# Tuning an antibody against a bacterial thioredoxin

The target is a thioredoxin family protein from Eubacteriales, and the sequence used here may be just one domain of it. The binder is an antibody Fv, a pair of heavy and light variable domains.

Target sequence: MAVKQIDPKSFEAEVSRSELPVLLEFYASWCPRCAMMEDVLEQFTAEQSGRIKVYSMEEEQAAQLMEYYGVDRVPAFLAFYNGKVTGVIVGGTSKEALESMFRRK

Starting antibody: VH: EVQLVESGGGLVQPGGSLRLSCAASGFTFSSYPMSWVRQAPGKGLEWVANISEEGEQTYYLDSLKGRFTISRDNAKNSLYLQMNSLRAEDTAVYYCARIDPELGFALDPWGQGTLVTVSS VL: DIQMTQSPSSLSASVGDRVTITCRASQGIDKYLAWYQQKPGKAPKLLLYAADKLQSGVPSRFSGSGSGTDFTLTISSLQPEDFATYYCQQAFDVLTTFGQGTKVEIK

The two are predicted to dock like this:
Amino acid sequence: MAVKQIDPKSFEAEVSRSELPVLLEFYASWCPRCAMMEDVLEQFTAEQSGRIKVYSMEEEQAAQLMEYYGVDRVPAFLAFYNGKVTGVIVGGTSKEALESMFRRK
Amino acid sequence: EVQLVESGGGLVQPGGSLRLSCAASGFTFSSYPMSWVRQAPGKGLEWVANISEEGEQTYYLDSLKGRFTISRDNAKNSLYLQMNSLRAEDTAVYYCARIDPELGFALDPWGQGTLVTVSS
Amino acid sequence: DIQMTQSPSSLSASVGDRVTITCRASQGIDKYLAWYQQKPGKAPKLLLYAADKLQSGVPSRFSGSGSGTDFTLTISSLQPEDFATYYCQQAFDVLTTFGQGTKVEIK
Repeated sequence: MAVKQIDPKSFEAEVSRSELPVLLEFYASWCPRCAMMEDVLEQFTAEQSGRIKVYSMEEEQAAQLMEYYGVDRVPAFLAFYNGKVTGVIVGGTSKEALESMFRRK
Repeated sequence: EVQLVESGGGLVQPGGSLRLSCAASGFTFSSYPMSWVRQAPGKGLEWVANISEEGEQTYYLDSLKGRFTISRDNAKNSLYLQMNSLRAEDTAVYYCARIDPELGFALDPWGQGTLVTVSS
Repeated sequence: DIQMTQSPSSLSASVGDRVTITCRASQGIDKYLAWYQQKPGKAPKLLLYAADKLQSGVPSRFSGSGSGTDFTLTISSLQPEDFATYYCQQAFDVLTTFGQGTKVEIK
């Protein structure tokens, strides 16, 4: 299942006000480490359909959000619950690590 | 012909500032991320900073963050490195280089470098 | 931060020798490794990219191999013009890094 791209204009509606938990990836097109995450994210998205919304945002568009959340490299993964960041992974990761960000606390 | 030419190097006192420029020609500059790499006398290559195609994202060697700023002006086909609070250990030849997606994101071409000397 | 470790730091060899330089990444970088040659007073020159692909204009005596963490540059028959320092670089991460270099001296 393809991962939906969003832009900063959609962030408030799609992430901050989301009724479902959200996984947001920041990535760069010139980053092989980011490209290797594509299949992992597609698989996660398919498995979590209806339970977790999954988005990606290209680095050129994400600069202000990355600064705000204190993220200084890509790929980066932010877990949102009720508009609040509840988990952050910076660097390449696994589907299992992504899943662990959404376990009940 | 694809070319990169650095300028702006020179002698500067510790604590001083210097701005390096890199003029690009022979390719669509705005389509490529760019890099600065330095080499202290008698030492190896050390990556300094990378910048995205549009210049909105920058990445730095951790020890240089806050002192050095990479930027670009795509209308002028130019890459810049602003260096502040310079120290003796910043003495190096500074190279600009193009990140080429078709070459597995390797650096090609490189400029010929510009020497920065930080000394009292 | 992916560290690149080259071995050896320097070597001396005769014209015609087979020379092997290794590069080890601290974590997997797939095949996103480049090799550069630098002669004294000159800018580095790209030799190989994507671990084993030869850049245009580079003599076929240069070859590369490896993936993941362990990489090798080979010069099959060393020539006098191959006196230089060689660097590996991981291009896997936006925070790219270089090995410390290997100086090759001709006997």

The site on the target includes a loop carrying Trp30 and Cys31, followed by a helix with Pro32, Arg33 and Met36. Another helical stretch contributes Glu59, Glu60, Ala63 and Met66, and a second loop adds Asp72, Arg73 and Val74.

Antibody residues carry the prefix H: or L: for the heavy or light chain, while target residues have none. Numbering runs sequentially along each chain and follows no antibody scheme. All structures and binding outcomes here are computer predictions, not measurements. Each variant is compared with its parent sequence, the best design up to that point.

## H:Gly55 to Val

Changing H:Gly55 to Val makes predicted affinity much lower. Both residues only graze Glu60, but neighbouring H:Glu56 loses its backbone hydrogen bond to that glutamate. Glycine may allow a turn in this loop, CDR-H2, that a branched valine cannot easily adopt.

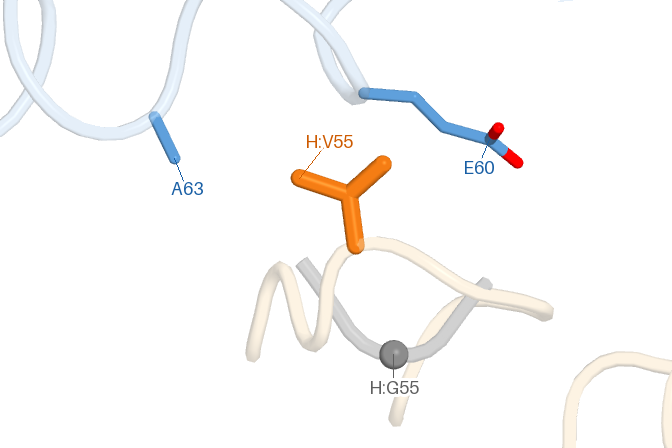
H:Gly55 to Val, with the old residue in gray, the new one in orange, and target residues Glu60 and Ala63 in blue. Dashes in these pictures mark polar contacts in a single prediction; the discussion ignores those that don't recur across predictions.

## L:Phe92 to Val

With L:Phe92 changed to Val, the antibody is predicted to bind more weakly. This CDR-L3 phenylalanine lies against Pro32, Arg33 and Met36. Valine keeps the first two contacts and the backbone hydrogen bond with Arg33, but no longer reaches Met36, which may explain the drop. Arg33 also trades a hydrogen bond with L:Gln27 for one with the L:Gly28 backbone.

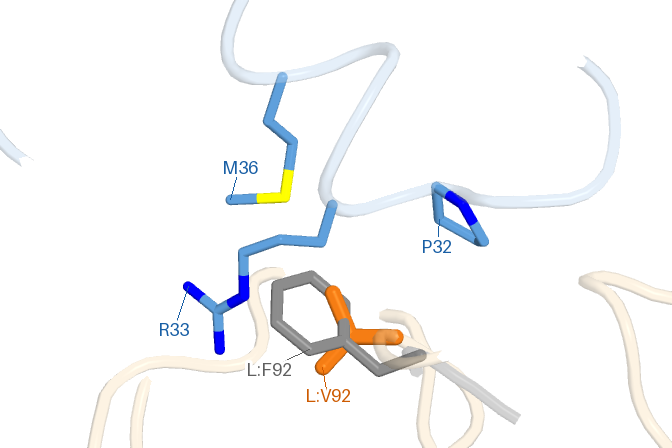
L:Phe92 to Val beside target Pro32, Arg33 and Met36.

## L:Ala91 to Ser

Mutating L:Ala91 to Ser is predicted to be very harmful. The alanine makes only marginal contact with Pro32, yet the serine variant cannot be placed reliably on the target. The contacts do not explain so large an effect.

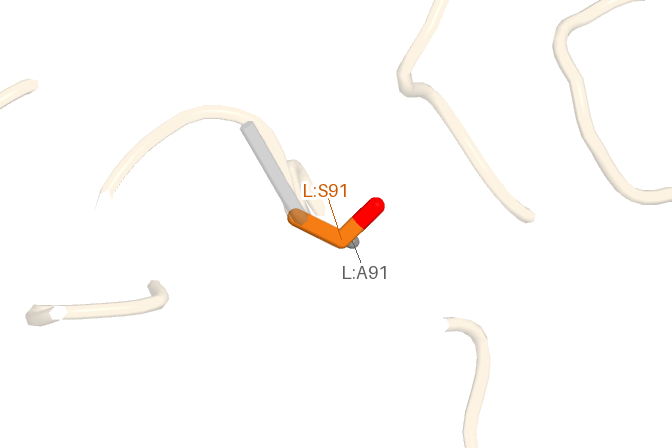
L:Ala91 to Ser, with no target residue near enough to be drawn.

## L:Ala91 to Phe

Predicted affinity is also far lower for L:Ala91 to Phe. The ring adds no real contact with Pro32, and L:Val94 loses its packing against Trp30. Taken with the serine result, this suggests that a small, nonpolar residue here helps maintain the shape of CDR-L3.

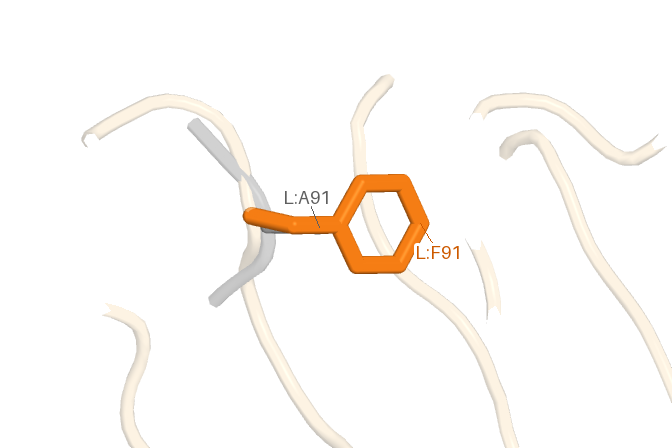
L:Ala91 to Phe, with no target residue within drawing distance.

## H:Gln57 to Tyr

The H:Gln57 to Tyr variant is predicted to bind much more weakly. Glutamine rests against Glu59, Ala63 and Met66, whereas tyrosine yields no convincing complex. A rigid ring may fit this helical surface less well than a slender, flexible side chain.

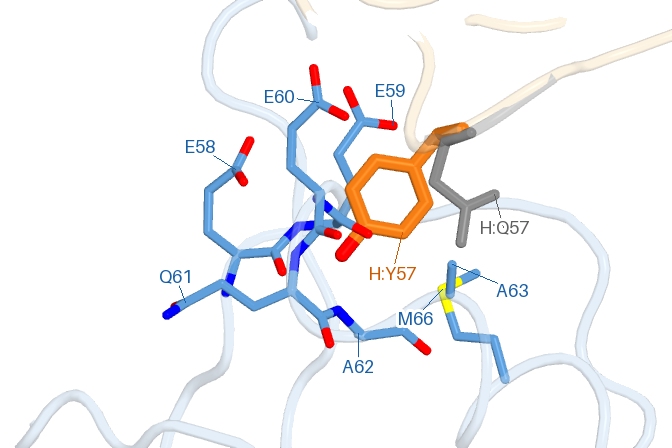
H:Gln57 to Tyr, overlaid on the parent's pose near target Glu59, Glu60, Ala63 and Met66.

## L:Tyr32 to Met

Switching L:Tyr32 to Met lowers predicted affinity sharply. The tyrosine, in CDR-L1, sits against the target's Pro32, and without it the binding position becomes uncertain. Aromatic faces stack well on proline rings, an arrangement that methionine probably cannot reproduce.

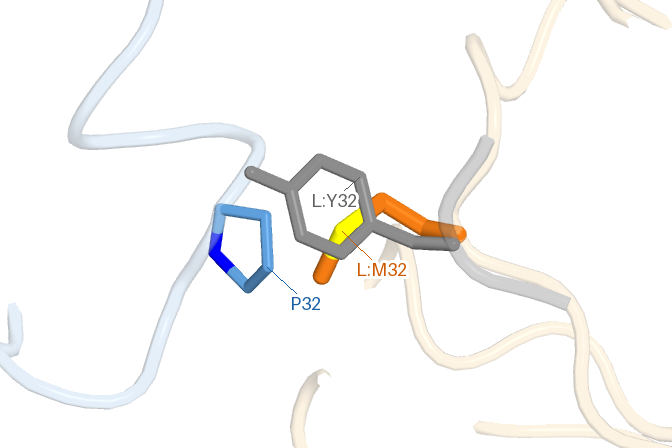
L:Tyr32 to Met, laid onto the parent's pose next to target Pro32.

## L:Leu95 to Arg

L:Leu95 to Arg is predicted to be strongly harmful. Leucine packs against Arg73, while the variant has no dependable pose. A likely cause is that the mutation puts one positive charge right beside another.

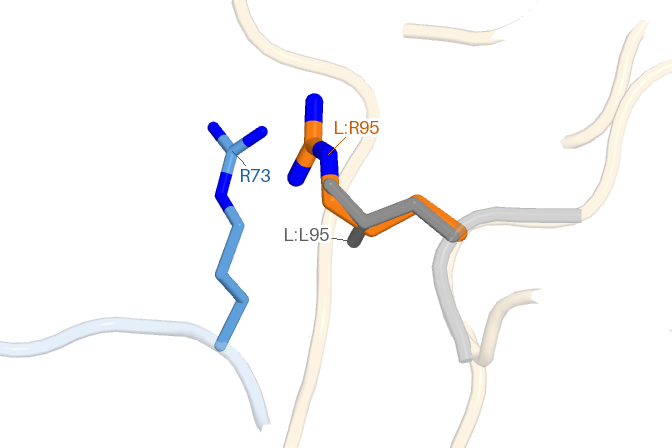
L:Leu95 to Arg, superimposed on the parent's pose with target Arg73.

## H:Glu54 to Tyr

Much weaker binding is predicted for H:Glu54 to Tyr. The glutamate packs against Glu60 and makes a backbone hydrogen bond to it, although the two carry the same charge. Tyrosine removes that repulsion but leaves the complex poorly defined, so its bulk may cost more than neutrality gains.

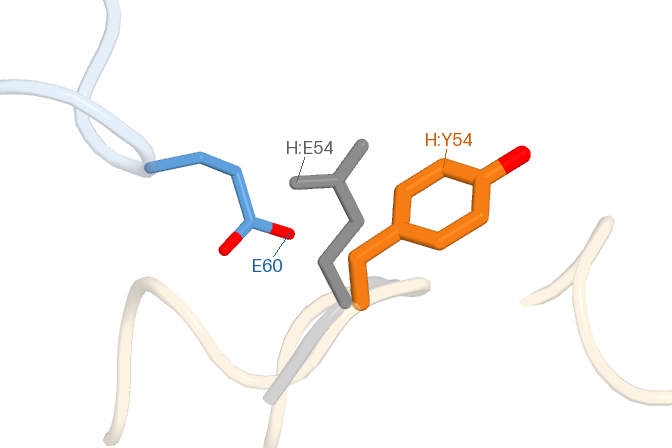
H:Glu54 to Tyr, overlaid on the parent's pose beside target Glu60.

## H:Glu53 to Pro

Changing H:Glu53 to Pro gives higher predicted affinity, and this variant becomes the parent sequence. The glutamate makes a backbone hydrogen bond to Glu60, but holds its negative charge near both Glu59 and Glu60. Proline gives up the bond and only brushes those two residues and Trp30. The gain plausibly comes from reduced repulsion, perhaps helped by a stiffer loop.

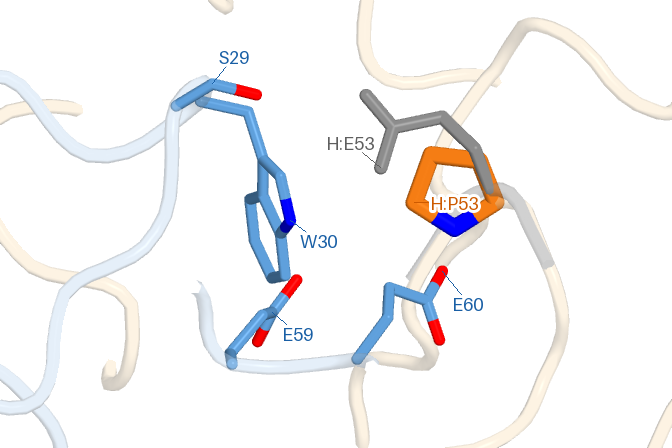
H:Glu53 to Pro with target Ser29, Trp30, Glu59 and Glu60.

## H:Glu56 to Gln

H:Glu56 to Gln is predicted to be helpful, and it joins H:Pro53 in the parent sequence. Glutamine retains both the packing and the backbone hydrogen bond with Glu60, and H:Ser52 gains a contact with Glu59. Because the two side chains are so similar in shape, the benefit probably reflects less negative charge facing an acidic patch.

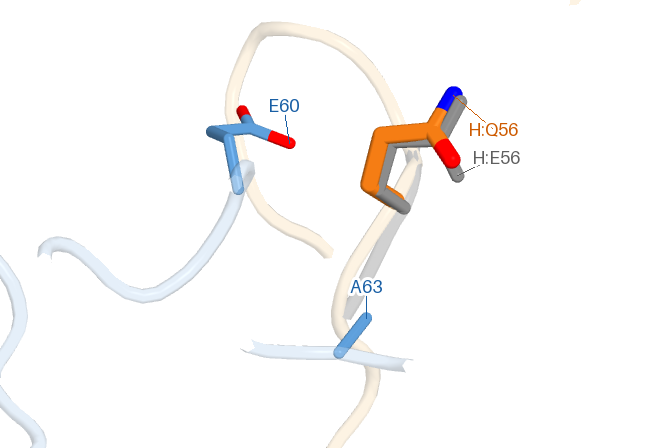
H:Glu56 to Gln near target Glu60 and Ala63.

## L:Phe92 to Asp

Predicted affinity falls steeply when L:Phe92 is mutated to Asp. The ring's packing across Pro32, Arg33 and Met36 gives way to an unreliable pose. Aspartate could in principle pair with Arg33, but this result and the valine one both suggest that a large hydrophobic surface matters more here.

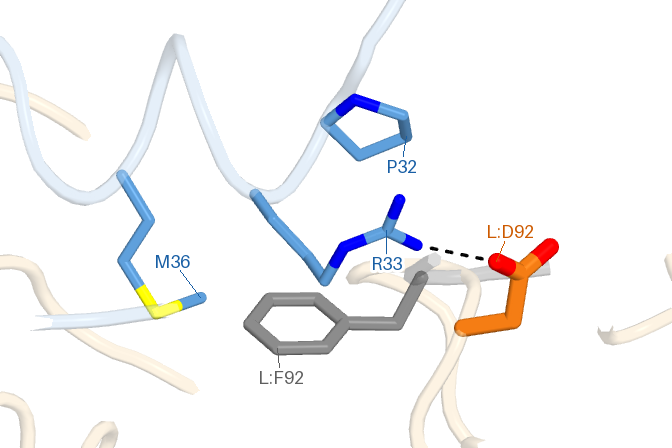
L:Phe92 to Asp with target Pro32, Arg33 and Met36.

## L:Asp93 to Ser

The antibody carrying L:Asp93 to Ser is predicted to bind far more weakly. Aspartate forms a salt bridge with Arg33, which neutral serine cannot do, and the variant finds no clear position on the target. That charge pair may help anchor the light chain.

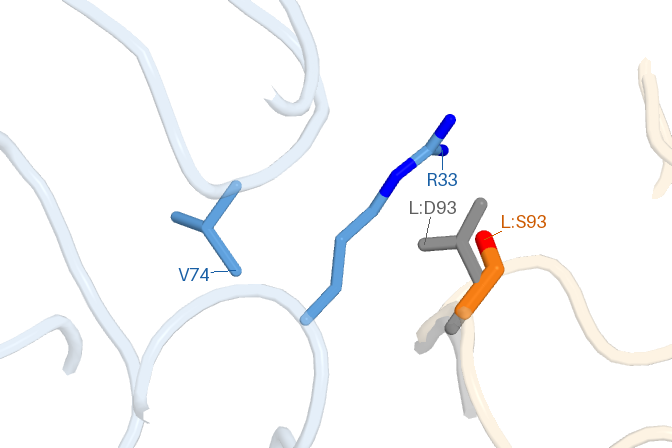
L:Asp93 to Ser, laid onto the parent's pose with target Arg33 and Val74.

## L:Val94 to Thr

With L:Val94 changed to Thr, the antibody is predicted to bind more tightly, so the mutation is carried forward. Valine touches Trp30, Cys31 and Val74. Threonine has the same branched shape, with a hydroxyl in place of one methyl, and keeps Trp30 and Val74 while losing Cys31. Elsewhere, H:Gln57 regains a contact with Ala63 that it has in the starting design. These small shifts do not clearly explain the improvement.

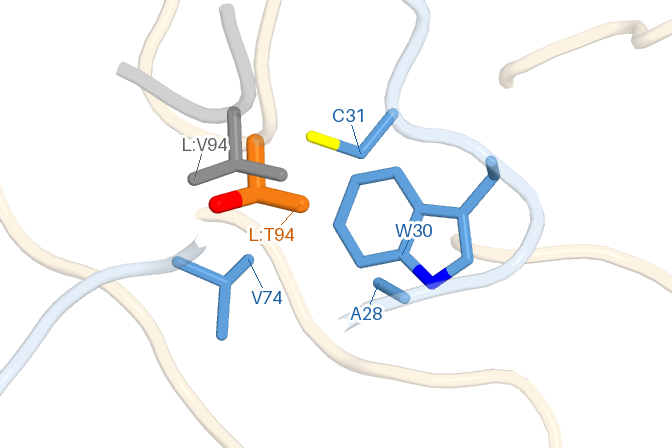
L:Val94 to Thr among target Ala28, Trp30, Cys31 and Val74.

## H:Tyr59 to Leu

Mutating H:Tyr59 to Leu is predicted to be highly harmful. In the parent sequence, tyrosine packs against Trp30, Arg73 and Val74 and hydrogen bonds to Glu59, linking three parts of the site. Leucine gives no trustworthy complex, probably because it lacks both the ring's reach and its hydroxyl.

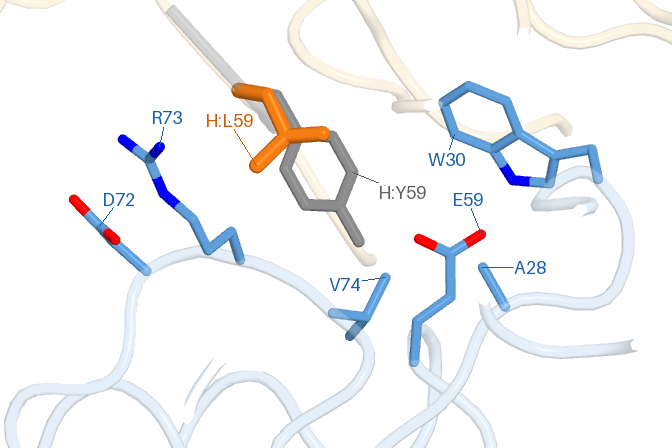
H:Tyr59 to Leu, overlaid on the parent's pose near target Trp30, Glu59, Arg73 and Val74.

## H:Glu54 to Tyr on the current parent sequence

In this background, H:Glu54 to Tyr again gives much lower predicted affinity. This time the antibody adopts a different pose. Where glutamate engages Glu60, tyrosine lies against Asp39, Val40 and Gln43, with a backbone hydrogen bond to Asp39. Both tyrosine variants suggest that the ring is a poor fit for the original arrangement around Glu60.

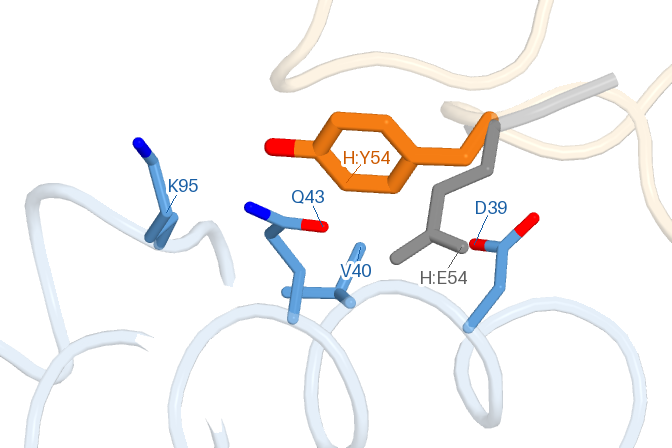
H:Glu54 to Tyr, with the parent laid onto the new pose near target Asp39, Val40, Gln43 and Lys95.

## L:Asp93 to Leu

The L:Asp93 to Leu variant is predicted to bind much more weakly. Leucine cannot form the salt bridge to Arg33, and no well-defined complex emerges. Since neither a small polar residue nor a hydrophobic one replaces aspartate, its negative charge is likely what counts.

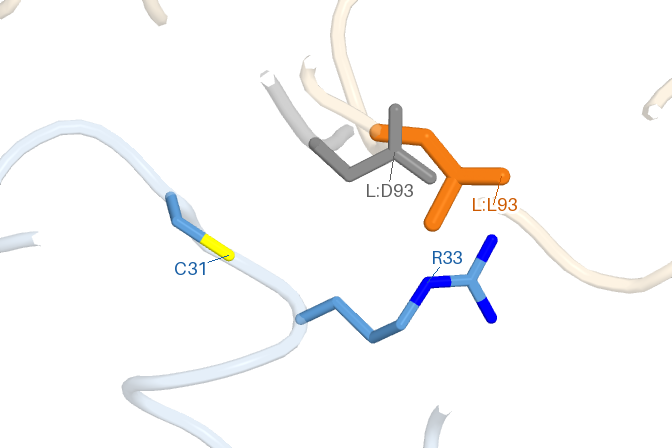
L:Asp93 to Leu, superimposed on the parent's pose beside target Cys31 and Arg33.

## The resulting design

The best design combines H:Glu53 to Pro, H:Glu56 to Gln and L:Val94 to Thr. Its predicted affinity is much higher than that of the starting antibody, and its interface is modelled with confidence.

Final antibody: VH: EVQLVESGGGLVQPGGSLRLSCAASGFTFSSYPMSWVRQAPGKGLEWVANISPEGQQTYYLDSLKGRFTISRDNAKNSLYLQMNSLRAEDTAVYYCARIDPELGFALDPWGQGTLVTVSS VL: DIQMTQSPSSLSASVGDRVTITCRASQGIDKYLAWYQQKPGKAPKLLLYAADKLQSGVPSRFSGSGSGTDFTLTISSLQPEDFATYYCQQAFDTLTTFGQGTKVEIK

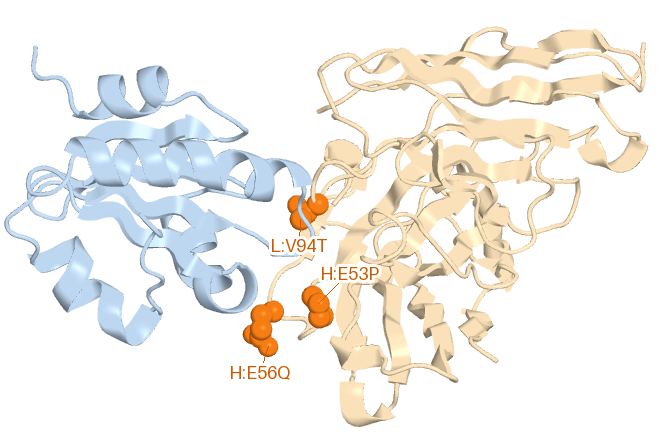
The final complex, with the target in pale blue, the antibody in pale orange and the mutated side chains as orange spheres.

## What this target wants from a binder

The predictions favor aromatic side chains around Trp30 and Pro32. H:Tyr59, L:Tyr32 and L:Phe92 each outperform the non-aromatic replacements tried. H:Pro33, H:Asn50, H:Ile99 and H:Phe105 also surround Trp30, though no variant tests them.

Charge preferences follow the local surface. Arg33 favors an acidic partner in L:Asp93, and Arg73 is better matched by L:Leu95 than by another arginine. Opposite Glu59 and Glu60, neutral H:Pro53 and H:Gln56 are preferred to glutamates, but shape appears to matter too, since H:Glu54 does better than tyrosine. Beside Trp30 and Val74, the small polar L:Thr94 is favored over valine.

The predictions argue against bulky rings in place of H:Glu54 or H:Gln57, and against enlarging H:Gly55 or L:Ala91, even though those two small residues hardly contact the target.